The starting design was a 94-residue helical minibinder that lay with its first and third helices against archaeal ribonuclease P protein component 1.

Target sequence: MKRRDFMKQEFIGLNVEVIGSAHPGYRDISGIVVDETRNTLTIEVNGREKMIPKPGNDFQFTFQGKKIAIKGDEIRHRPEDRIKKCR

Starting design: SREHRRQLRNFVRAALKIIQRVRGLFERAAAGFGGKSAEGYARVASELIEKAVVEIRAKAREIMPDASEAEVEYQVARQRENLREEAEKVLAEQ

All structures here were computed, and each effect on binding was a judgment of the predicted interface, with nothing measured.

On binder helix 1, Arg5, Arg9 and Arg13 formed salt bridges with the target's Glu10, Asp35 and Glu49, respectively. Binder Leu8 and Val12 covered target Ile12, while binder Leu16 rested on target Ile32 and Glu44. From helix 3, Arg78, Gln79 and Asn82 hydrogen-bonded to the target backbone at Glu10, Ile12 and Gly13. Binder Glu81 reached the backbone of target Gly65, and binder Glu85 paired with target Lys67.

## Design 1: positions 9 and 20

Asparagine in place of Arg9, with isoleucine in place of Gln20, impaired predicted binding. Arg9 had lain across target Ile12 and paired with Asp35, whereas the shorter, neutral asparagine hydrogen-bonded to the target's Val34 backbone. Position 20 stayed at the fringe, and the two effects could not be separated.

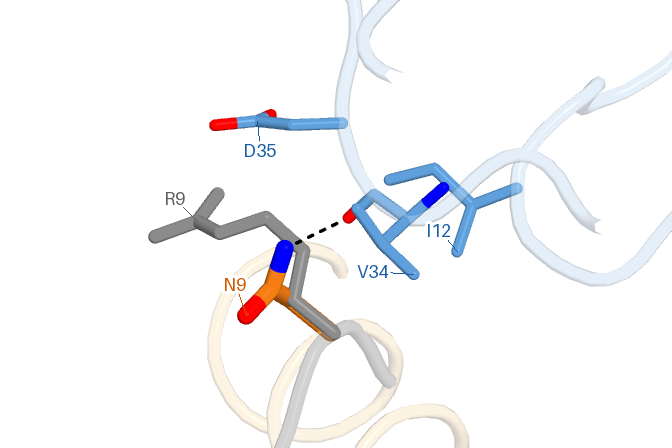
Asparagine (orange) in place of Arg9 (gray), with target Ile12, Val34 and Asp35 (blue). These views use one predicted model apiece and draw its polar contacts as dashes; the text counts only contacts that most of the models share.

## Design 2: positions 8 and 20

Phenylalanine in place of Leu8 and lysine in place of Gln20 rendered the binder less potent in the prediction. The ring met target Glu10 and Ile12 as leucine had, and the lysine only grazed target Gly47. Binder Arg9 lost its packing against target Asp35, perhaps disturbed by its bulkier neighbor.

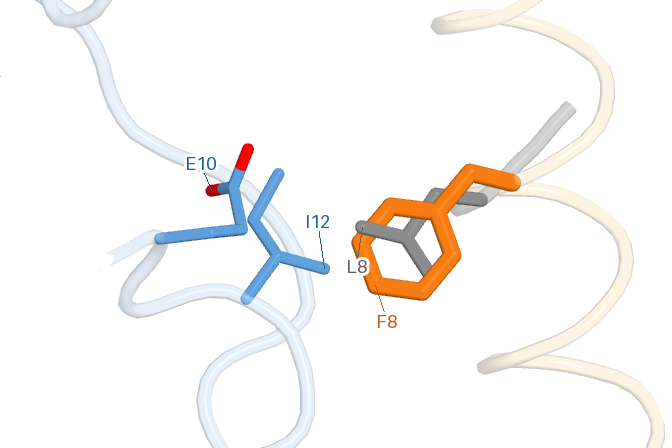
Phenylalanine in place of Leu8, beside target Glu10 and Ile12.

## Design 3: positions 78 and 82

The design with tyrosine in place of Arg78 and valine in place of Asn82 was expected to bind far less avidly than the start. It could not be placed reliably on the target. Both original side chains had hydrogen-bonded to the target backbone, an arrangement that a rigid ring and a nonpolar valine probably could not reproduce.

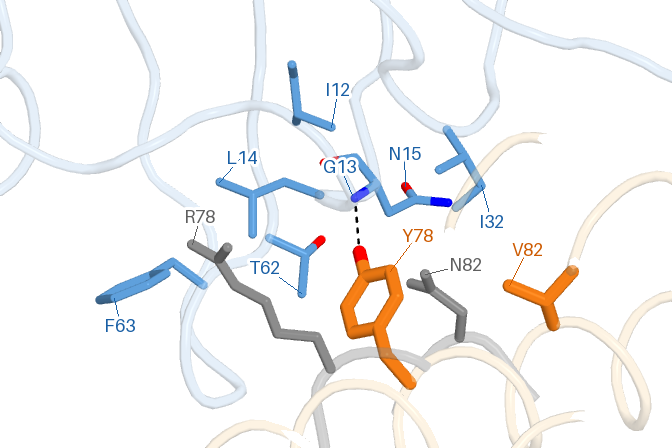
Tyrosine and valine in place of Arg78 and Asn82, with target Ile12, Gly13, Leu14 and Ile32.

## Design 4: positions 5 and 81

Lysine in place of Arg5, with threonine in place of Glu81, weakened modelled binding. Position 5 left target Glu10 and Pro79 for a salt bridge with Glu80. Threonine, presumably too short, lost the hydrogen bond to target Gly65. A new bond from binder Tyr74 to target Gln9 did not compensate.

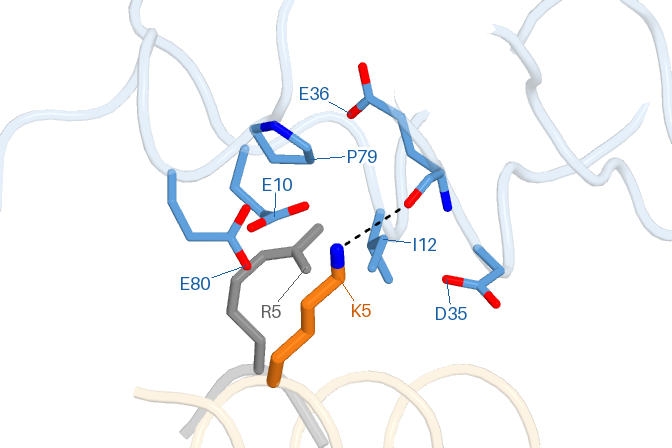
Lysine in place of Arg5, near target Glu10, Pro79 and Glu80.

## Design 5: positions 9 and 13

Histidine in place of Arg9 and leucine in place of Arg13 were predicted to make the binder less potent. Both settled against target Val34, histidine also bonding to its backbone, but the salt bridges to target Asp35 and Glu49 disappeared. Removing two positive charges at once probably suited this acidic surface poorly.

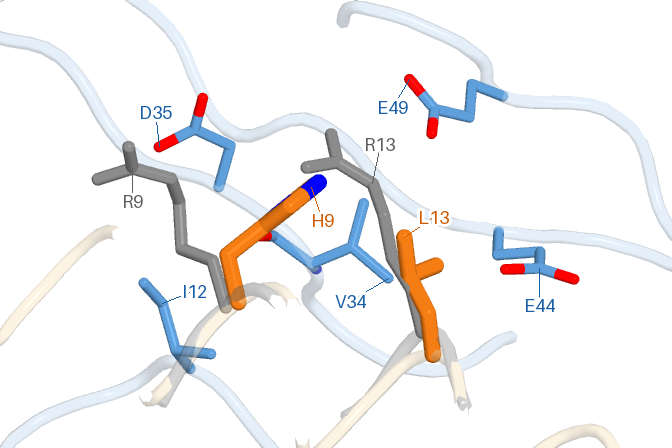
Histidine and leucine in place of Arg9 and Arg13, with target Val34, Asp35 and Glu49.

## Design 6: positions 13 and 81

With tyrosine in place of Arg13 and histidine in place of Glu81, the design was expected to bind less avidly. Tyrosine leaned on target Val34 and replaced the salt bridge to Glu49 with a hydrogen bond. Histidine touched target Gln64 but lost the Gly65 backbone bond. The added packing apparently did not repay the lost polar interactions.

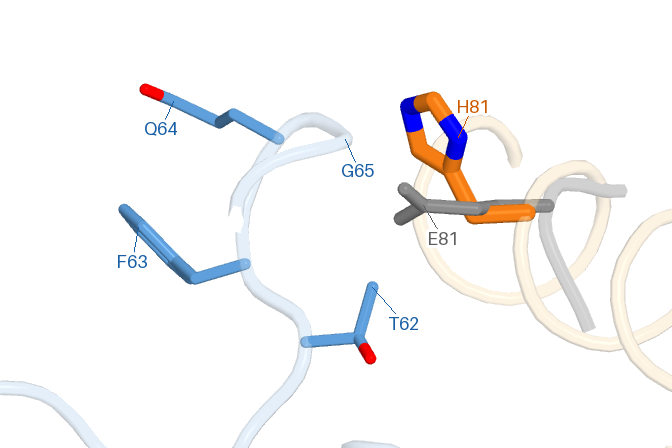
Histidine in place of Glu81, beside target Gln64 and Gly65.

## Design 7: positions 9 and 82

Tyrosine in place of Arg9, with tryptophan in place of Asn82, severely impaired predicted binding. No dependable binding geometry emerged. Asn82 had fitted against target Ile32 while bonding to the Gly13 backbone, so tryptophan may have been too large there, although the Arg9 salt bridge was removed as well.

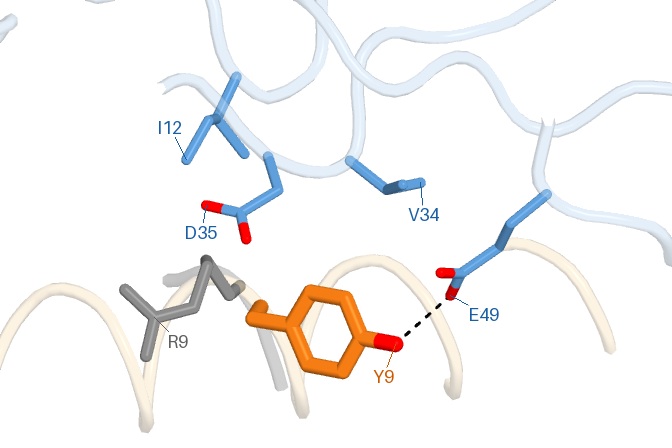
Tyrosine in place of Arg9, with target Ile12, Val34 and Asp35.

## Design 8: positions 8 and 78

Methionine in place of Leu8 and tryptophan in place of Arg78 left the binder far less potent by computation, and its position uncertain. Both original residues had contacted target Glu10 and Ile12. Methionine resembles leucine, so the likelier cause was the loss of arginine, which can donate hydrogen bonds to several backbone carbonyls at once.

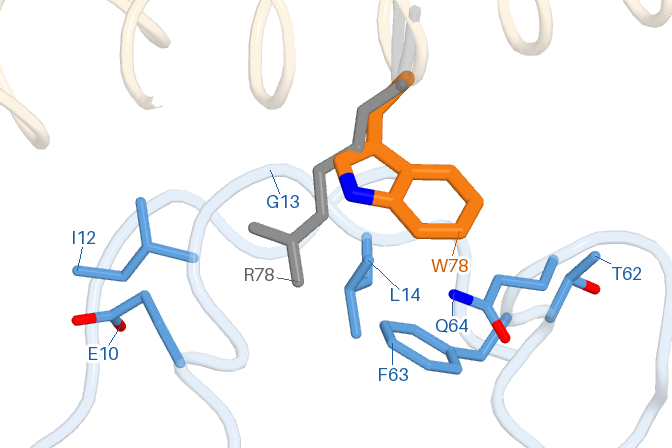
Tryptophan in place of Arg78, with target Glu10, Ile12 and Leu14.

## Design 9: positions 5 and 81

The design with histidine in place of Arg5 and alanine in place of Glu81 was predicted to bind less avidly. Histidine stayed against target Pro79 but held Glu10 through a hydrogen bond instead of a salt bridge. Alanine, with no polar tip, lost the bond to target Gly65. Either change could have contributed.

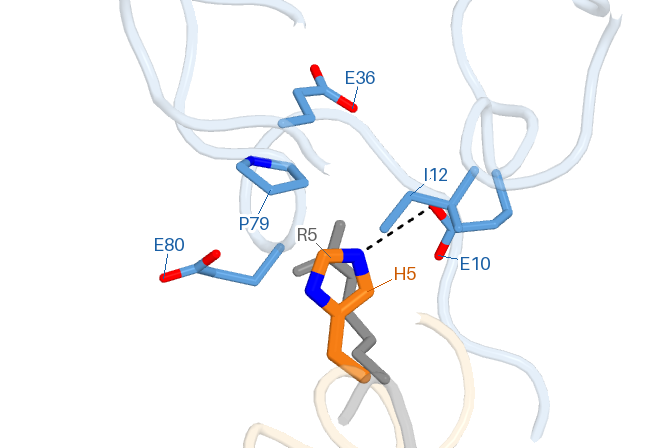
Histidine in place of Arg5, beside target Glu10 and Pro79.

## Design 10: positions 5 and 13

Histidine in place of Arg5, now with alanine in place of Arg13, sharply reduced predicted binding. The complex was too uncertain for its contacts to be read. The arginines had paired with target Glu10 and Glu49, and losing both may have released helix 1 at two separate points.

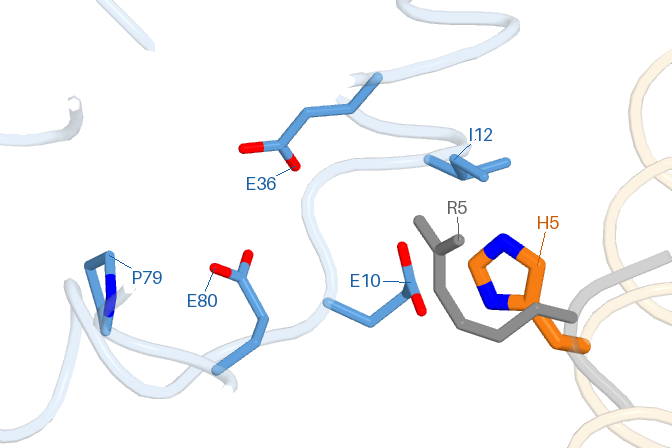
Histidine in place of Arg5, with target Glu10, Glu36 and Pro79.

## Design 11: positions 85 and 89

Phenylalanine in place of Glu85 and glutamate in place of Lys89 lowered the binder's expected potency. Position 85 traded its salt bridge with target Lys67 for packing against Asn15, while position 89 lost its faint contact with target Asn15 and Ser30. The contacts did not show which mattered more.

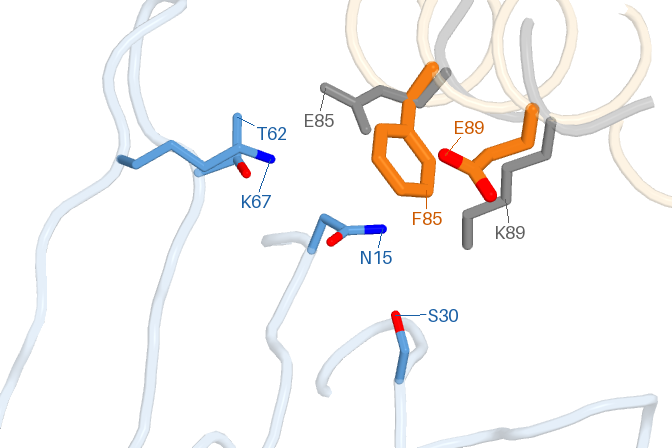
Phenylalanine and glutamate in place of Glu85 and Lys89, with target Asn15, Ser30 and Lys67.

## Design 12: positions 5 and 16

With tyrosine in place of Arg5 and arginine in place of Leu16, the design was computed to bind less avidly. Tyrosine spread over target Glu10, Ile12 and Pro79 and bonded to the Glu36 backbone, while arginine added a salt bridge to target Glu44. Losing the charge pair with target Glu10 may have outweighed these gains. The start remained the best design so far.

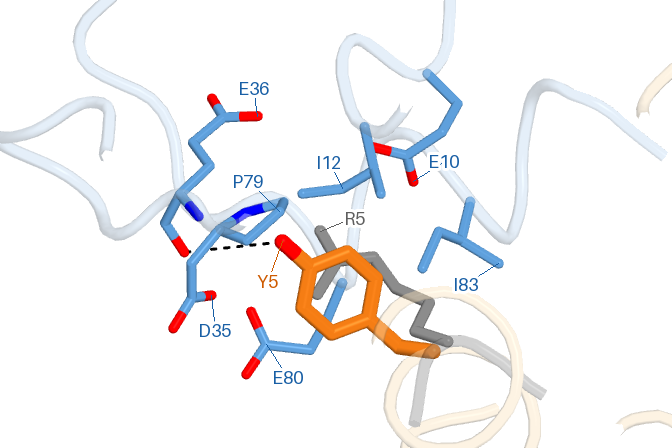
Tyrosine in place of Arg5, among target Glu10, Ile12, Glu36 and Pro79.

## Design 13: positions 42 and 86

Arginine in place of Ala42, with phenylalanine in place of Glu86, greatly improved predicted binding. Glu86 had made no lasting contact, but the ring lay against target Ile32, plausibly burying more of that nonpolar side chain. Binder Arg23 and Lys89 also gained hydrogen bonds to target Asn46 and Ser30. Position 42, on helix 2, stayed off the interface, though it could have helped indirectly. Both mutations were carried forward.

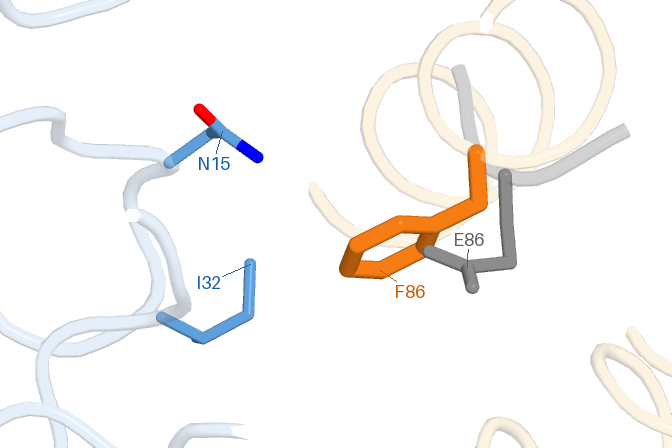
Phenylalanine in place of Glu86, beside target Asn15 and Ile32.

## Design 14: positions 74 and 81

Phenylalanine in place of Tyr74 and lysine in place of Glu81 were predicted to render the binder far less potent than design 13. Position 74 lost only marginal contacts, but lysine gave up the bond to target Gly65 and merely brushed Gln64. Binder Arg78 and Lys89 also lost their bonds to target Glu10 and Ser30, suggesting that the charge reversal may have unsettled helix 3.

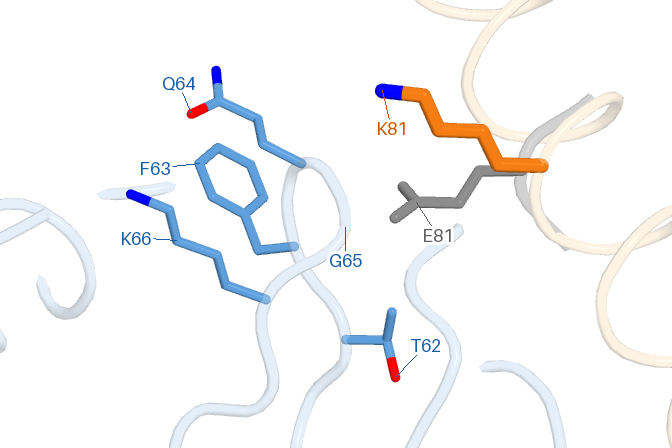
Lysine in place of Glu81, near target Gln64, Gly65 and Lys66.

## Design 15: positions 13 and 16

The design with tyrosine in place of Arg13 and tryptophan in place of Leu16 was expected to bind far less avidly than the best design so far. It found no convincing placement. Arg13 had paired with target Glu49 and Leu16 had covered target Ile32 and Glu44; two large rings one turn apart may have crowded these strands.

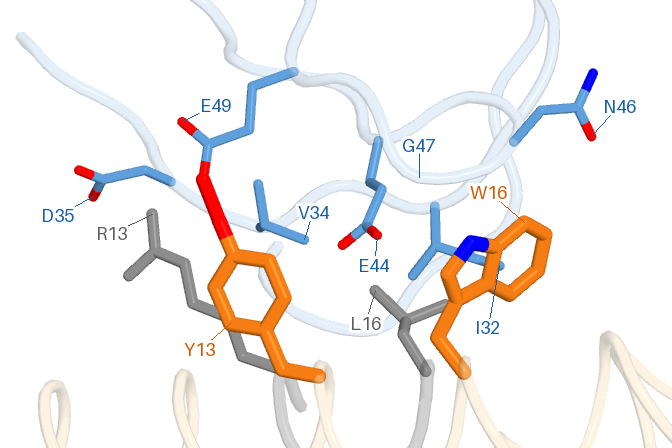
Tyrosine and tryptophan in place of Arg13 and Leu16, with target Ile32, Glu44 and Glu49.

## Design 16: positions 79 and 81

Phenylalanine in place of Gln79, with serine in place of Glu81, greatly weakened modelled binding. Their backbone bonds to target Gly13 and Gly65 vanished. Binder Arg78 shifted from target Glu10 and Ile12 to Gly13, and binder Arg23 let go of target Asn46. The polar side chains of helix 3 appeared to work as a network.

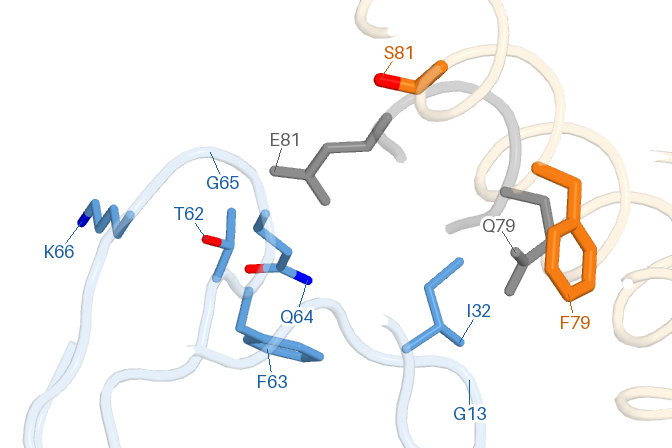
Phenylalanine and serine in place of Gln79 and Glu81, with target Gly13, Ile32 and Gly65.

## Design 17: positions 16 and 85

Alanine in place of Leu16 and isoleucine in place of Glu85 were predicted to make the binder more potent than design 13. Alanine kept contact with target Glu44 but left Ile32. Isoleucine gave up the salt bridge to target Lys67 and nestled against Asn15 as well as Thr62.

Binder Val12 and Ile19 now reached target Val34 and Ile32, and binder Gln20 bonded to the target's Asn46 backbone. The smaller residue may have let helix 1 settle closer, but neither mutation was tried alone. Both were carried forward.

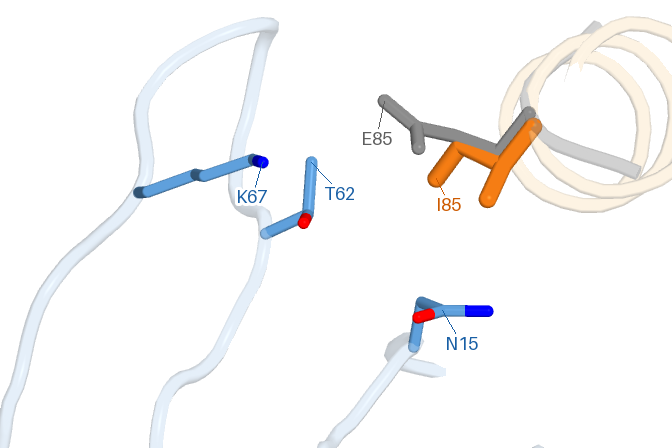
Isoleucine in place of Glu85, with target Asn15, Thr62 and Lys67.

## Design 18: positions 9 and 74

With isoleucine in place of Arg9 and arginine in place of Tyr74, the design was expected to bind about as well as design 17. Isoleucine still covered target Ile12, and binder Arg5 took over the salt bridge to target Asp35, perhaps offsetting the loss. Arg74 made no stable contact, and binder Glu81 lost hold of target Gln64. Neither mutation was kept.

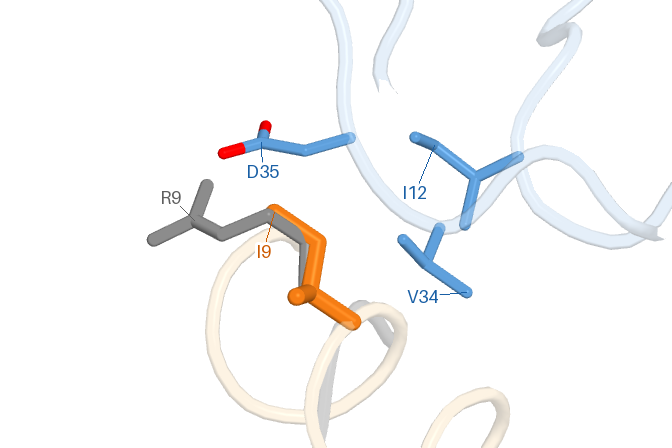
Isoleucine in place of Arg9, beside target Ile12, Val34 and Asp35.

## Design 19: positions 2 and 12

Methionine in place of Arg2, with alanine in place of Val12, left predicted binding about the same. Methionine removed a positive charge near the target's own Arg78. Alanine kept contact with target Val34 but lost Ile12 and Gly13, and binder Gln20 lost its bond to target Asn46. Reduced repulsion may have balanced these losses. Neither mutation was kept.

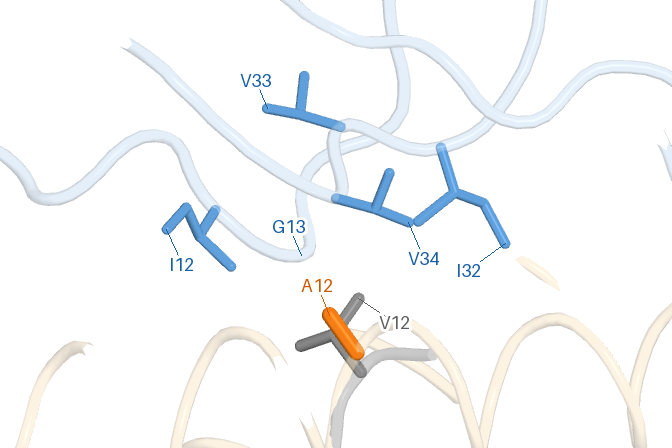
Alanine in place of Val12, with target Ile12, Gly13 and Val34.

## What the target favored

Design 17 was the best overall and was predicted to bind far better than the start. It carried alanine in place of Leu16, arginine in place of Ala42, isoleucine in place of Glu85 and phenylalanine in place of Glu86.

Final design: SREHRRQLRNFVRAAAKIIQRVRGLFERAAAGFGGKSAEGYRRVASELIEKAVVEIRAKAREIMPDASEAEVEYQVARQRENLRIFAEKVLAEQ

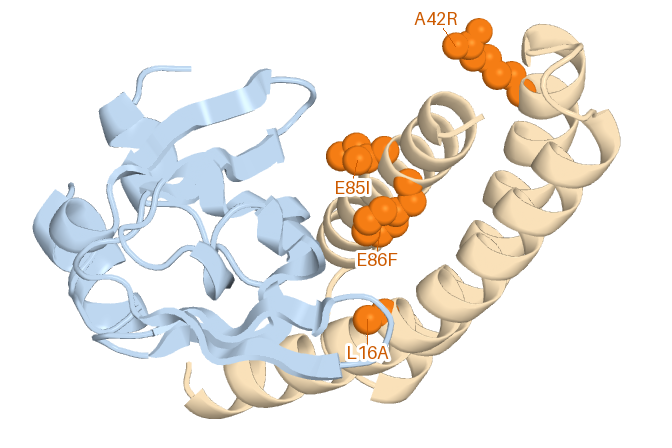
The final complex, with the target pale blue, the binder pale orange and side chains that differ from the start as orange spheres.

Because mutations came in pairs, preferences at single positions remained inferences. On binder helix 3, the predictions favored keeping Arg78, Gln79, Glu81 and Asn82, polar side chains that bonded to the target backbone. Beside them, they favored nonpolar residues: Ile85 against target Asn15 and Thr62, and Phe86 against target Ile32.

On helix 1, they favored arginines at 5 and 13 facing target Glu10 and Glu49, leucine at 8, and a small residue at 16. Binder Gln20, Arg23 and Lys89 added hydrogen bonds at the rim. Positions 9 and 12 allowed some freedom, accepting isoleucine and alanine in the pairs tried. The predictions disfavored aromatic replacements at binder positions 78, 79 and 82, shortening Glu81 or reversing its charge, adding bulk at 16, and removing the arginines at 5 and 13, especially together.